Tuning a nanobody against a DUF6916 protein

The target is a DUF6916 domain-containing protein from Rhodobacterales: MDQDFTISDFQPQLKSPFSLVLGEEELALDLVEVTPKGQGARDGGAFALLWEGPLDPILDQGVYAMKSKALGQFEVFIVPVGQVDDVTQYEAVFT

The starting nanobody, numbered sequentially along its chain: QVQLVESGGGLVQAGDSLRLSCAASGLTSNLLGMGWFRQAPGREREFVASILIVLDTTYGTDSVKGRFAISRDNAKNTMYLQMNSLKPEDTAVYYCAAYQYDSSNRPSQYWGQGTQVTVSS

Structure prediction before any mutation:
Amino acid sequence: MDQDFTISDFQPQLKSPFSLVLGEEELALDLVEVTPKGQGARDGGAFALLWEGPLDPILDQGVYAMKSKALGQFEVFIVPVGQVDDVTQYEAVFT
Amino acid sequence: QVQLVESGGGLVQAGDSLRLSCAASGLTSNLLGMGWFRQAPGREREFVASILIVLDTTYGTDSVKGRFAISRDNAKNTMYLQMNSLKPEDTAVYYCAAYQYDSSNRPSQYWGQGTQVTVSS
Repeated sequence: MDQDFTISDFQPQLKSPFSLVLGEEELALDLVEVTPKGQGARDGGAFALLWEGPLDPILDQGVYAMKSKALGQFEVFIVPVGQVDDVTQYEAVFT
Repeated sequence: QVQLVESGGGLVQAGDSLRLSCAASGLTSNLLGMGWFRQAPGREREFVASILIVLDTTYGTDSVKGRFAISRDNAKNTMYLQMNSLKPEDTAVYYCAAYQYDSSNRPSQYWGQGTQVTVSS
């Protein structure tokens, strides 16, 4: 199944509900930044997404199933990049 | 095909340092990131540290913060984990992981075979 997302798929989803599927449970994440990152292998160029989630649990780096009403379910590689105030931040890069 | 080979493990004393290496082949321009995990006997594999390639940023877990440093030598296609101030609880098999997009733009995960680190008191 192809996942040919572009930055345009995510820009309108700022502040929209997203969740990661973790077995029987879900973890809510907020999309807080969408940033172009120049040219990559994908059509439309590379981009990065910054997510905020709860302080606990902190998810390990890995590939997860993510879903939203607008985009359905897809696979994403995310990495924890820090904790700020009362959130854990994660980044995903689409190249 | 992607291949990851860890090296540099061994038996050391508490307080010693080791540097682990992960030699990678078969990586493409679609490389997303690399990282280190570890697994002690009877425990689940746990995340240690990562590098995000495009963002050139690193992250490490609280248990190793300030003691371990992850780095990458692009010219040699090799990732490193510098482990300082080793403790017996750092004893584990250490695994290198890499992540890149496949031809369908789906992220894929690859693992090395692991290298044993044993820290005696």

All structures and binding effects here come from computer predictions of the interface, not from measurements.

What does R106→L do in the nanobody's CDR3? It ranks worse than the starting design. Arginine lies against the target's Q3 and forms a salt bridge with its E75, a pairing leucine cannot make. The variant has no reliable docking position, so blaming the missing charge is only an inference.

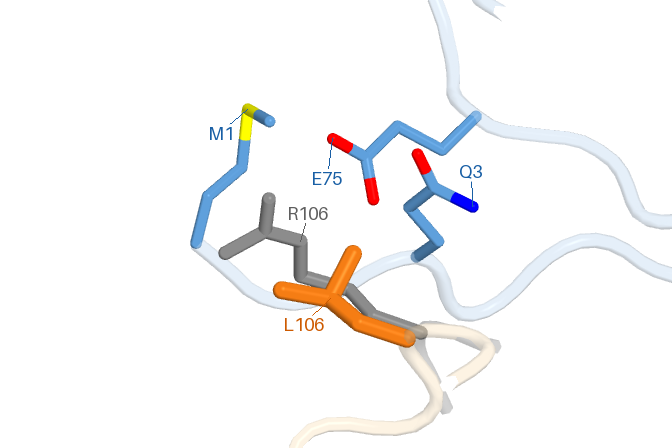
R106→L near target M1, Q3 and E75, with the old side chain in gray, the new one in orange and target residues in blue. Throughout, dashed lines are the polar contacts of just the one model drawn; some don't hold up in repeat predictions, and the text doesn't count them.

How about V54→I + N105→G, in CDR2 and CDR3? Predicted binding is about the same, and the starting design remains the current lead. Isoleucine keeps valine's contact with target V93 and also reaches T95. Glycine gives up asparagine's hydrogen bond to target D4 and its contact with R42, while the nanobody's S104 lets go of target D2. Extra packing may offset the missing polar contacts.

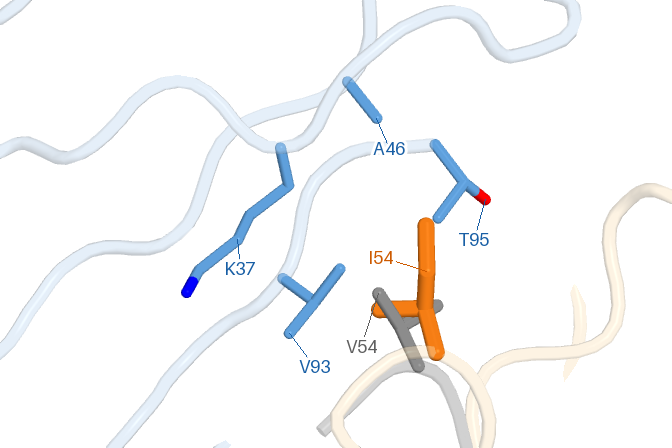
V54→I with target K37, A46, V93 and T95.

Where does Y101→I + P107→R take CDR3? To a large predicted loss, with no dependable model of the complex. In the current lead, Y101 hydrogen-bonds to the backbone of target V93 and rests on F94, while P107 sits against target V63, E75 and V76. Isoleucine cannot make that side-chain bond, and arginine brings a long, charged group to a partly greasy patch. Either could be responsible.

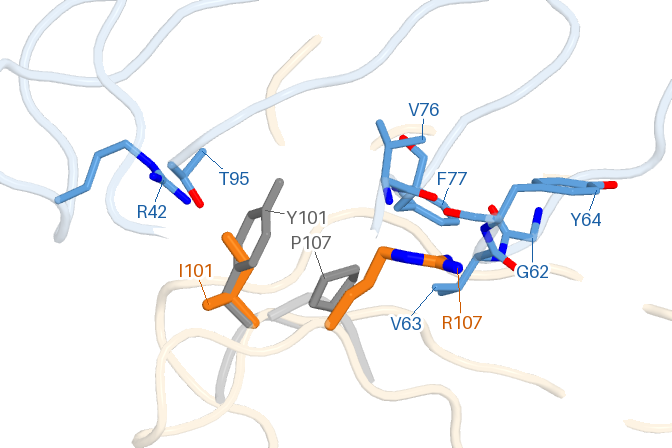
Y101→I + P107→R laid onto the earlier pose, with target residues including R42, V63, V76 and T95.

What happens with G33→K in CDR1? It ranks far worse. Glycine has no steady contact with the target, and the lysine variant cannot be placed with confidence. The neighboring nanobody residue, L32, touches target F77, so a long, charged side chain may be intruding on a hydrophobic area.

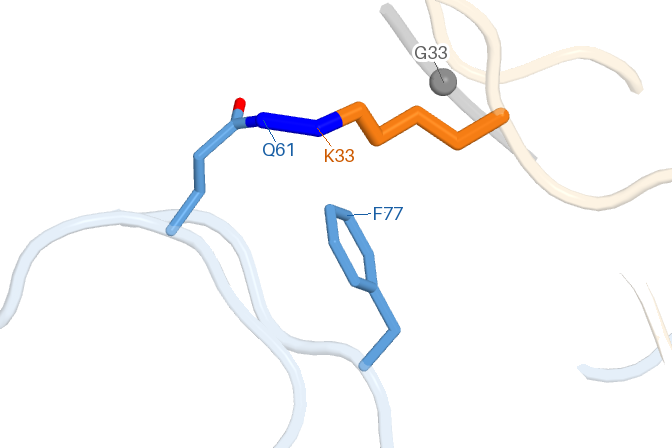
G33→K beside target Q61 and F77.

And G35→L, also in CDR1? Predicted binding is much weaker. Glycine only grazes target Q61, and with leucine the docking becomes uncertain. There may be no room for a branched side chain, either against the target or within the nanobody.

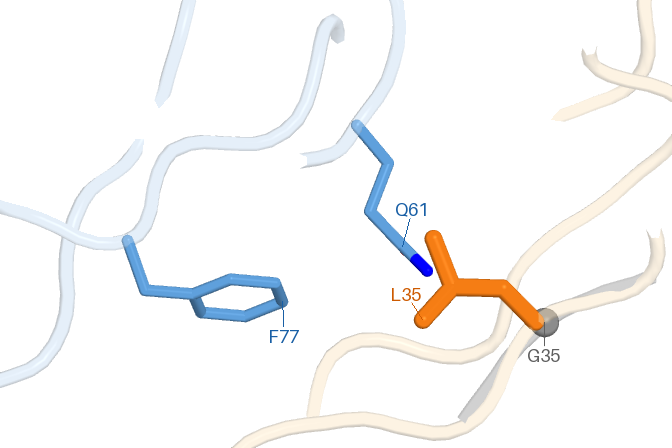
G35→L overlaid on the earlier pose, with target Q61 and F77.

What comes of L55→P + N105→H, in CDR2 and CDR3? This is a predicted gain, and the variant becomes the current lead. Proline only brushes target E91 and V93, where leucine packed. Histidine retains the hydrogen bond to target D4 and the contact with R42, though not the one with Q3. The nanobody's Y59 also gains a hydrogen bond to target Q61 and packs against Q61 and V79. This variant alone cannot divide the credit between the mutations.

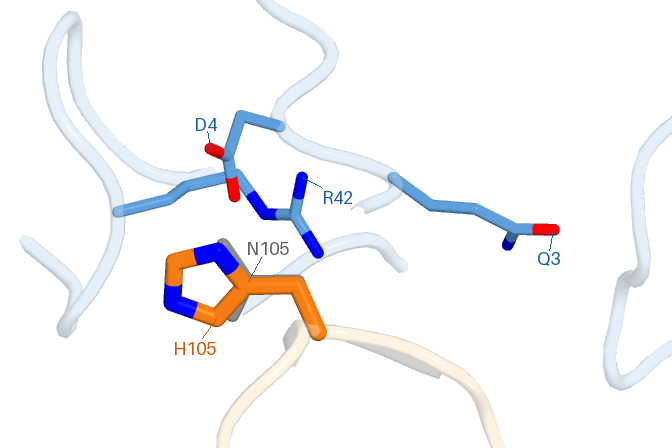
N105→H with target Q3, D4 and R42.

How does R106→K + P107→F compare? It ranks far worse, and its binding position is unclear. In the current lead, R106 pairs with target E75, touches Q3 and hydrogen-bonds to the backbone of M1. Lysine keeps the charge but lacks arginine's broad hydrogen-bonding tip. Phenylalanine is much bulkier than the proline beside target V63 and V76 and could also alter the loop. The two effects cannot be separated.

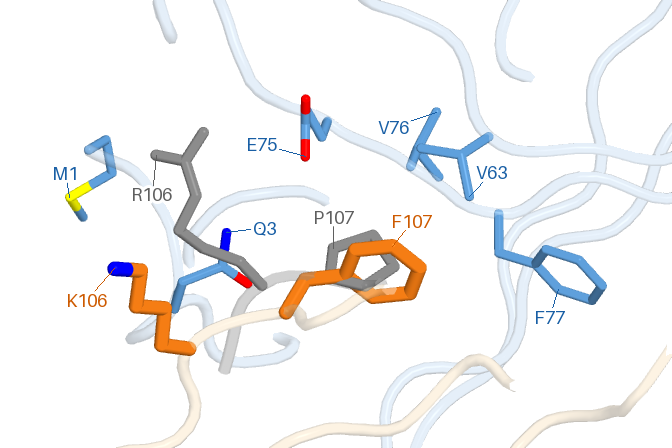
R106→K + P107→F with target M1, Q3, V63, E75, V76 and F77.

What if H105→N restores the original residue while P55 stays? Predicted binding is weaker. Asparagine now touches only target Q3, without histidine's bond to D4 or contact with R42, and the nanobody's Y59 loses its hold on target Q61 and V79. Histidine therefore contributes in this background, perhaps by steadying the whole pose.

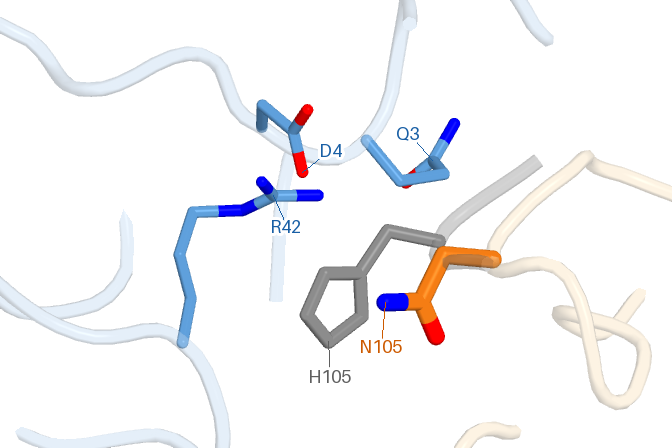
H105→N near target Q3, D4 and R42.

What does CDR2 make of L52→F? The result is a predicted loss. Phenylalanine keeps leucine's contacts with target F77 and V79 and adds E91 and V93, but the nanobody's Y59 no longer bonds to or packs against target Q61. The larger ring may buy its extra contacts by disturbing a more useful one.

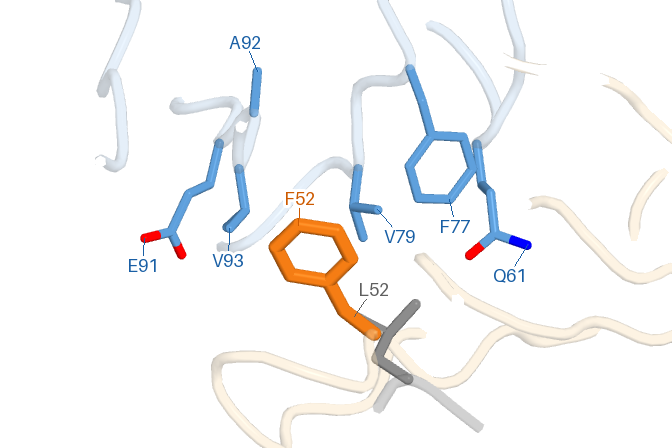
L52→F with target Q61, F77, V79, E91 and V93.

How does L52→T + P107→V fare across the two loops? It ranks far worse, and the nanobody shifts on the target. Threonine keeps target V79 but loses F77. Valine keeps target V63 and makes a backbone hydrogen bond to E75, but loses V76. The nanobody's Y59 also parts from target Q61 and V79. Reduced packing at both sites is a plausible cause, though neither mutation is isolated.

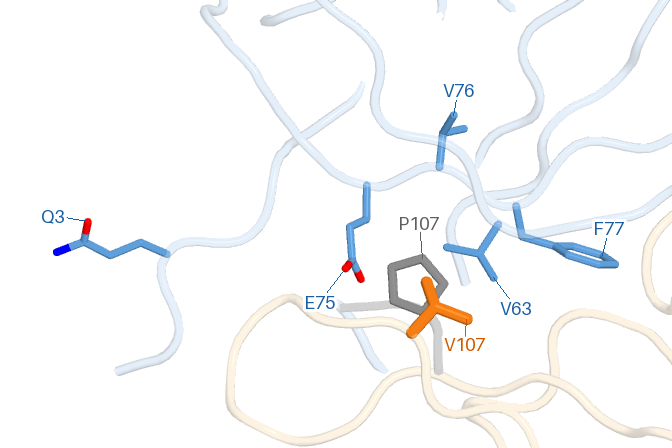
P107→V with target Q3, V63, E75, V76 and F77.

What is the effect of S108→K in CDR3? Predicted binding is stronger, so this variant takes over as the current lead. Serine had no consistent target contact, and lysine only skims target V63. The nanobody's R106 even loses its bond to target M1. The contacts do not explain the gain, although added positive charge might suit this acidic target.

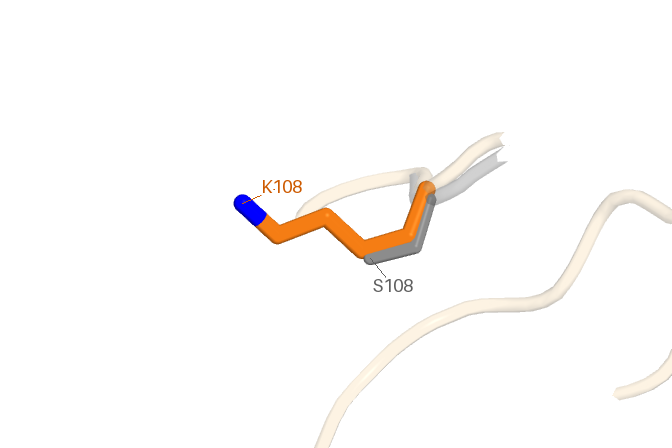
S108→K, with no target residue close enough to be drawn.

What about L52→W + Y59→L, both in CDR2? The pair brings a large predicted loss and no trustworthy pose. Tryptophan is far larger than the leucine lying on target F77 and V79. At position 59, leucine lacks the hydroxyl that lets tyrosine bond to target Q61. Crowding, the missing bond or both could be at work.

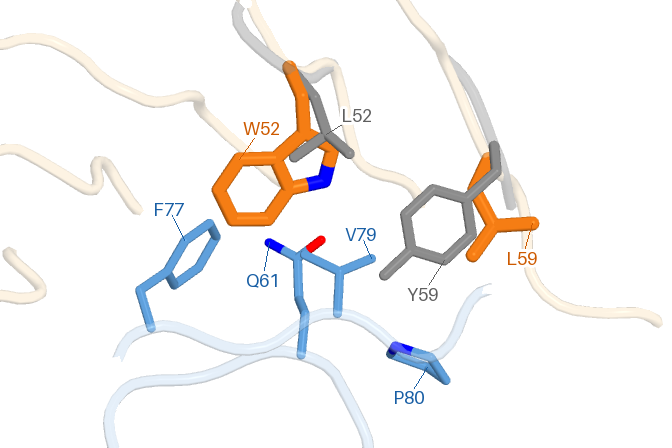
L52→W + Y59→L superimposed on the earlier pose, with target Q61, F77, V79 and P80.

How does G33→A play out in CDR1? It ranks better and is carried forward as the current lead. Alanine's methyl group packs against target F77, which glycine did not steadily reach, while the nanobody's L52 gives up its own F77 contact. Taken with the lysine result, this suggests a small space that welcomes a small hydrophobic group.

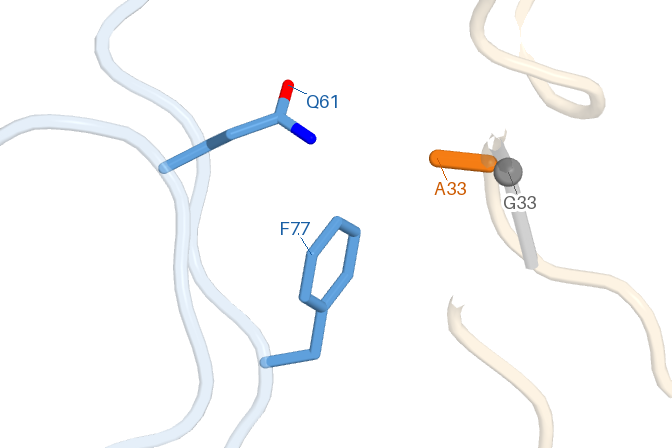
G33→A beside target Q61 and F77.

What follows from Y101→W in CDR3? Predicted binding is much weaker. Tryptophan still rests on target F94, but it trades tyrosine's hydrogen bond to the V93 backbone for one to T95. An aromatic ring alone is evidently not enough, and the placement of tyrosine's hydroxyl probably matters.

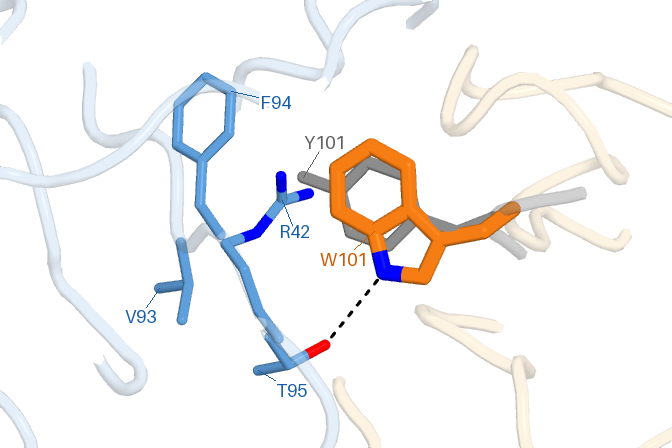
Y101→W with target R42, V93, F94 and T95.

Does L52→I make a difference in CDR2? Yes, it gives a predicted loss. Both isomers touch target V79, and the nanobody's Y59 actually adds contacts with target Q61 and P80. The contacts leave this result unexplained, though isoleucine's branch near the backbone may fit less comfortably.

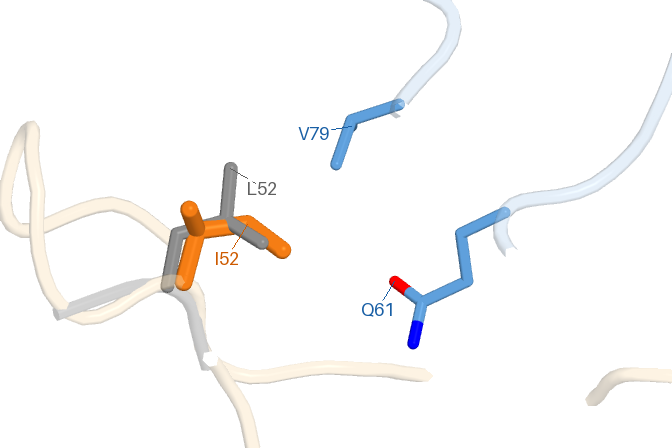
L52→I with target Q61 and V79.

Where does R106→P land? This CDR3 variant ranks far worse and has no convincing docked position. In the current lead, arginine packs against target Q3 but no longer shows a steady salt bridge to E75, so that pairing cannot be the whole story. Proline removes the long side chain and, next to the nanobody's P107, may force the loop out of shape.

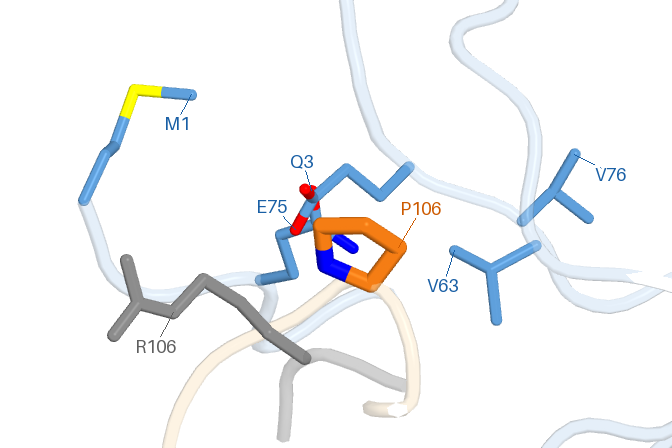
R106→P placed on the earlier pose, with target M1, Q3, V63, E75 and V76.

What does Y99→E do in the same loop? It causes a large predicted loss and leaves the complex poorly defined. Tyrosine lies against target F77 in the current lead. Glutamate replaces that aromatic surface with a negative charge, probably a poor match for a hydrophobic spot on an acidic protein.

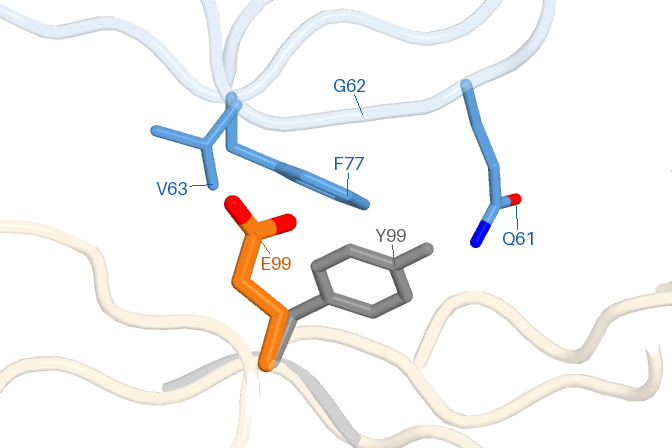
Y99→E set onto the earlier pose, with target Q61, G62, V63 and F77.

And how does L52→F + Y59→K compare in CDR2? Predicted binding is far weaker. Phenylalanine touches target F77 as well as V79. Lysine bonds to the backbone of target P80 but drops tyrosine's contacts with Q61 and V79, and the nanobody's V54 leaves target V93. L52→F alone cost less on an earlier lead, which suggests that replacing Y59 adds to the loss without proving it.

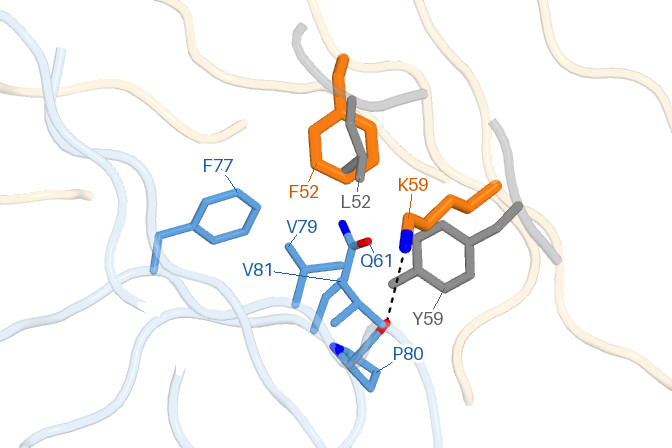
L52→F + Y59→K with target Q61, F77, V79, P80 and V81.

The best design overall carries G33→A + L55→P + N105→H + S108→K. It ranks far better than the start, and its interface is predicted with confidence.

Its sequence is: QVQLVESGGGLVQAGDSLRLSCAASGLTSNLLAMGWFRQAPGREREFVASILIVPDTTYGTDSVKGRFAISRDNAKNTMYLQMNSLKPEDTAVYYCAAYQYDSSHRPKQYWGQGTQVTVSS

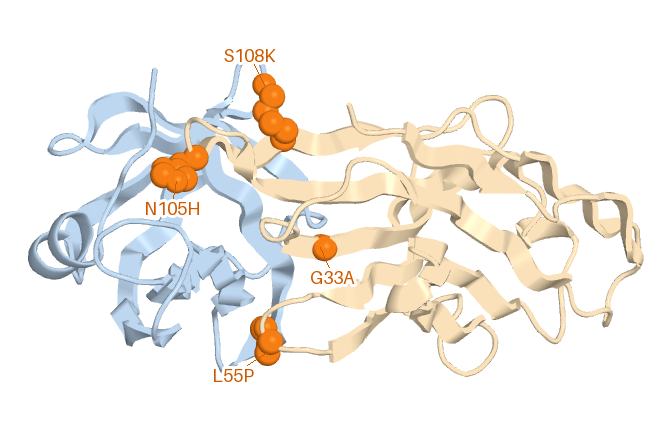
The final complex, with the target in pale blue, the nanobody in pale orange and side chains that differ from the start as orange spheres.

For this target, the predictions favor closely fitted hydrophobic side chains on its strands. The nanobody's L32, A33 and Y99 cover target F77, L52 and Y59 meet V79, V54 meets V93, and P107 sits against V63, E75 and V76. Position 33 does best with a small methyl group, and leucine beats both isoleucine and phenylalanine at 52.

Around that patch, the predictions favor precisely placed hydrogen bonds. The nanobody's S50 and Y59 bond to target Q61, with F47 packed alongside, and Y101 bonds to the V93 backbone while resting on F94. At the target's N-terminus, the nanobody's S104 holds D2 and Q3, H105 bonds to D4, and R106 lies on Q3. Lysine is preferred to serine at 108, for unclear reasons.

The changes to avoid, by these predictions, are large side chains at nanobody positions 33 and 35, glutamate at 99, tryptophan at 101, and leucine or proline at 106. Y59 and P107 also look worth keeping, though each was replaced only alongside another mutation.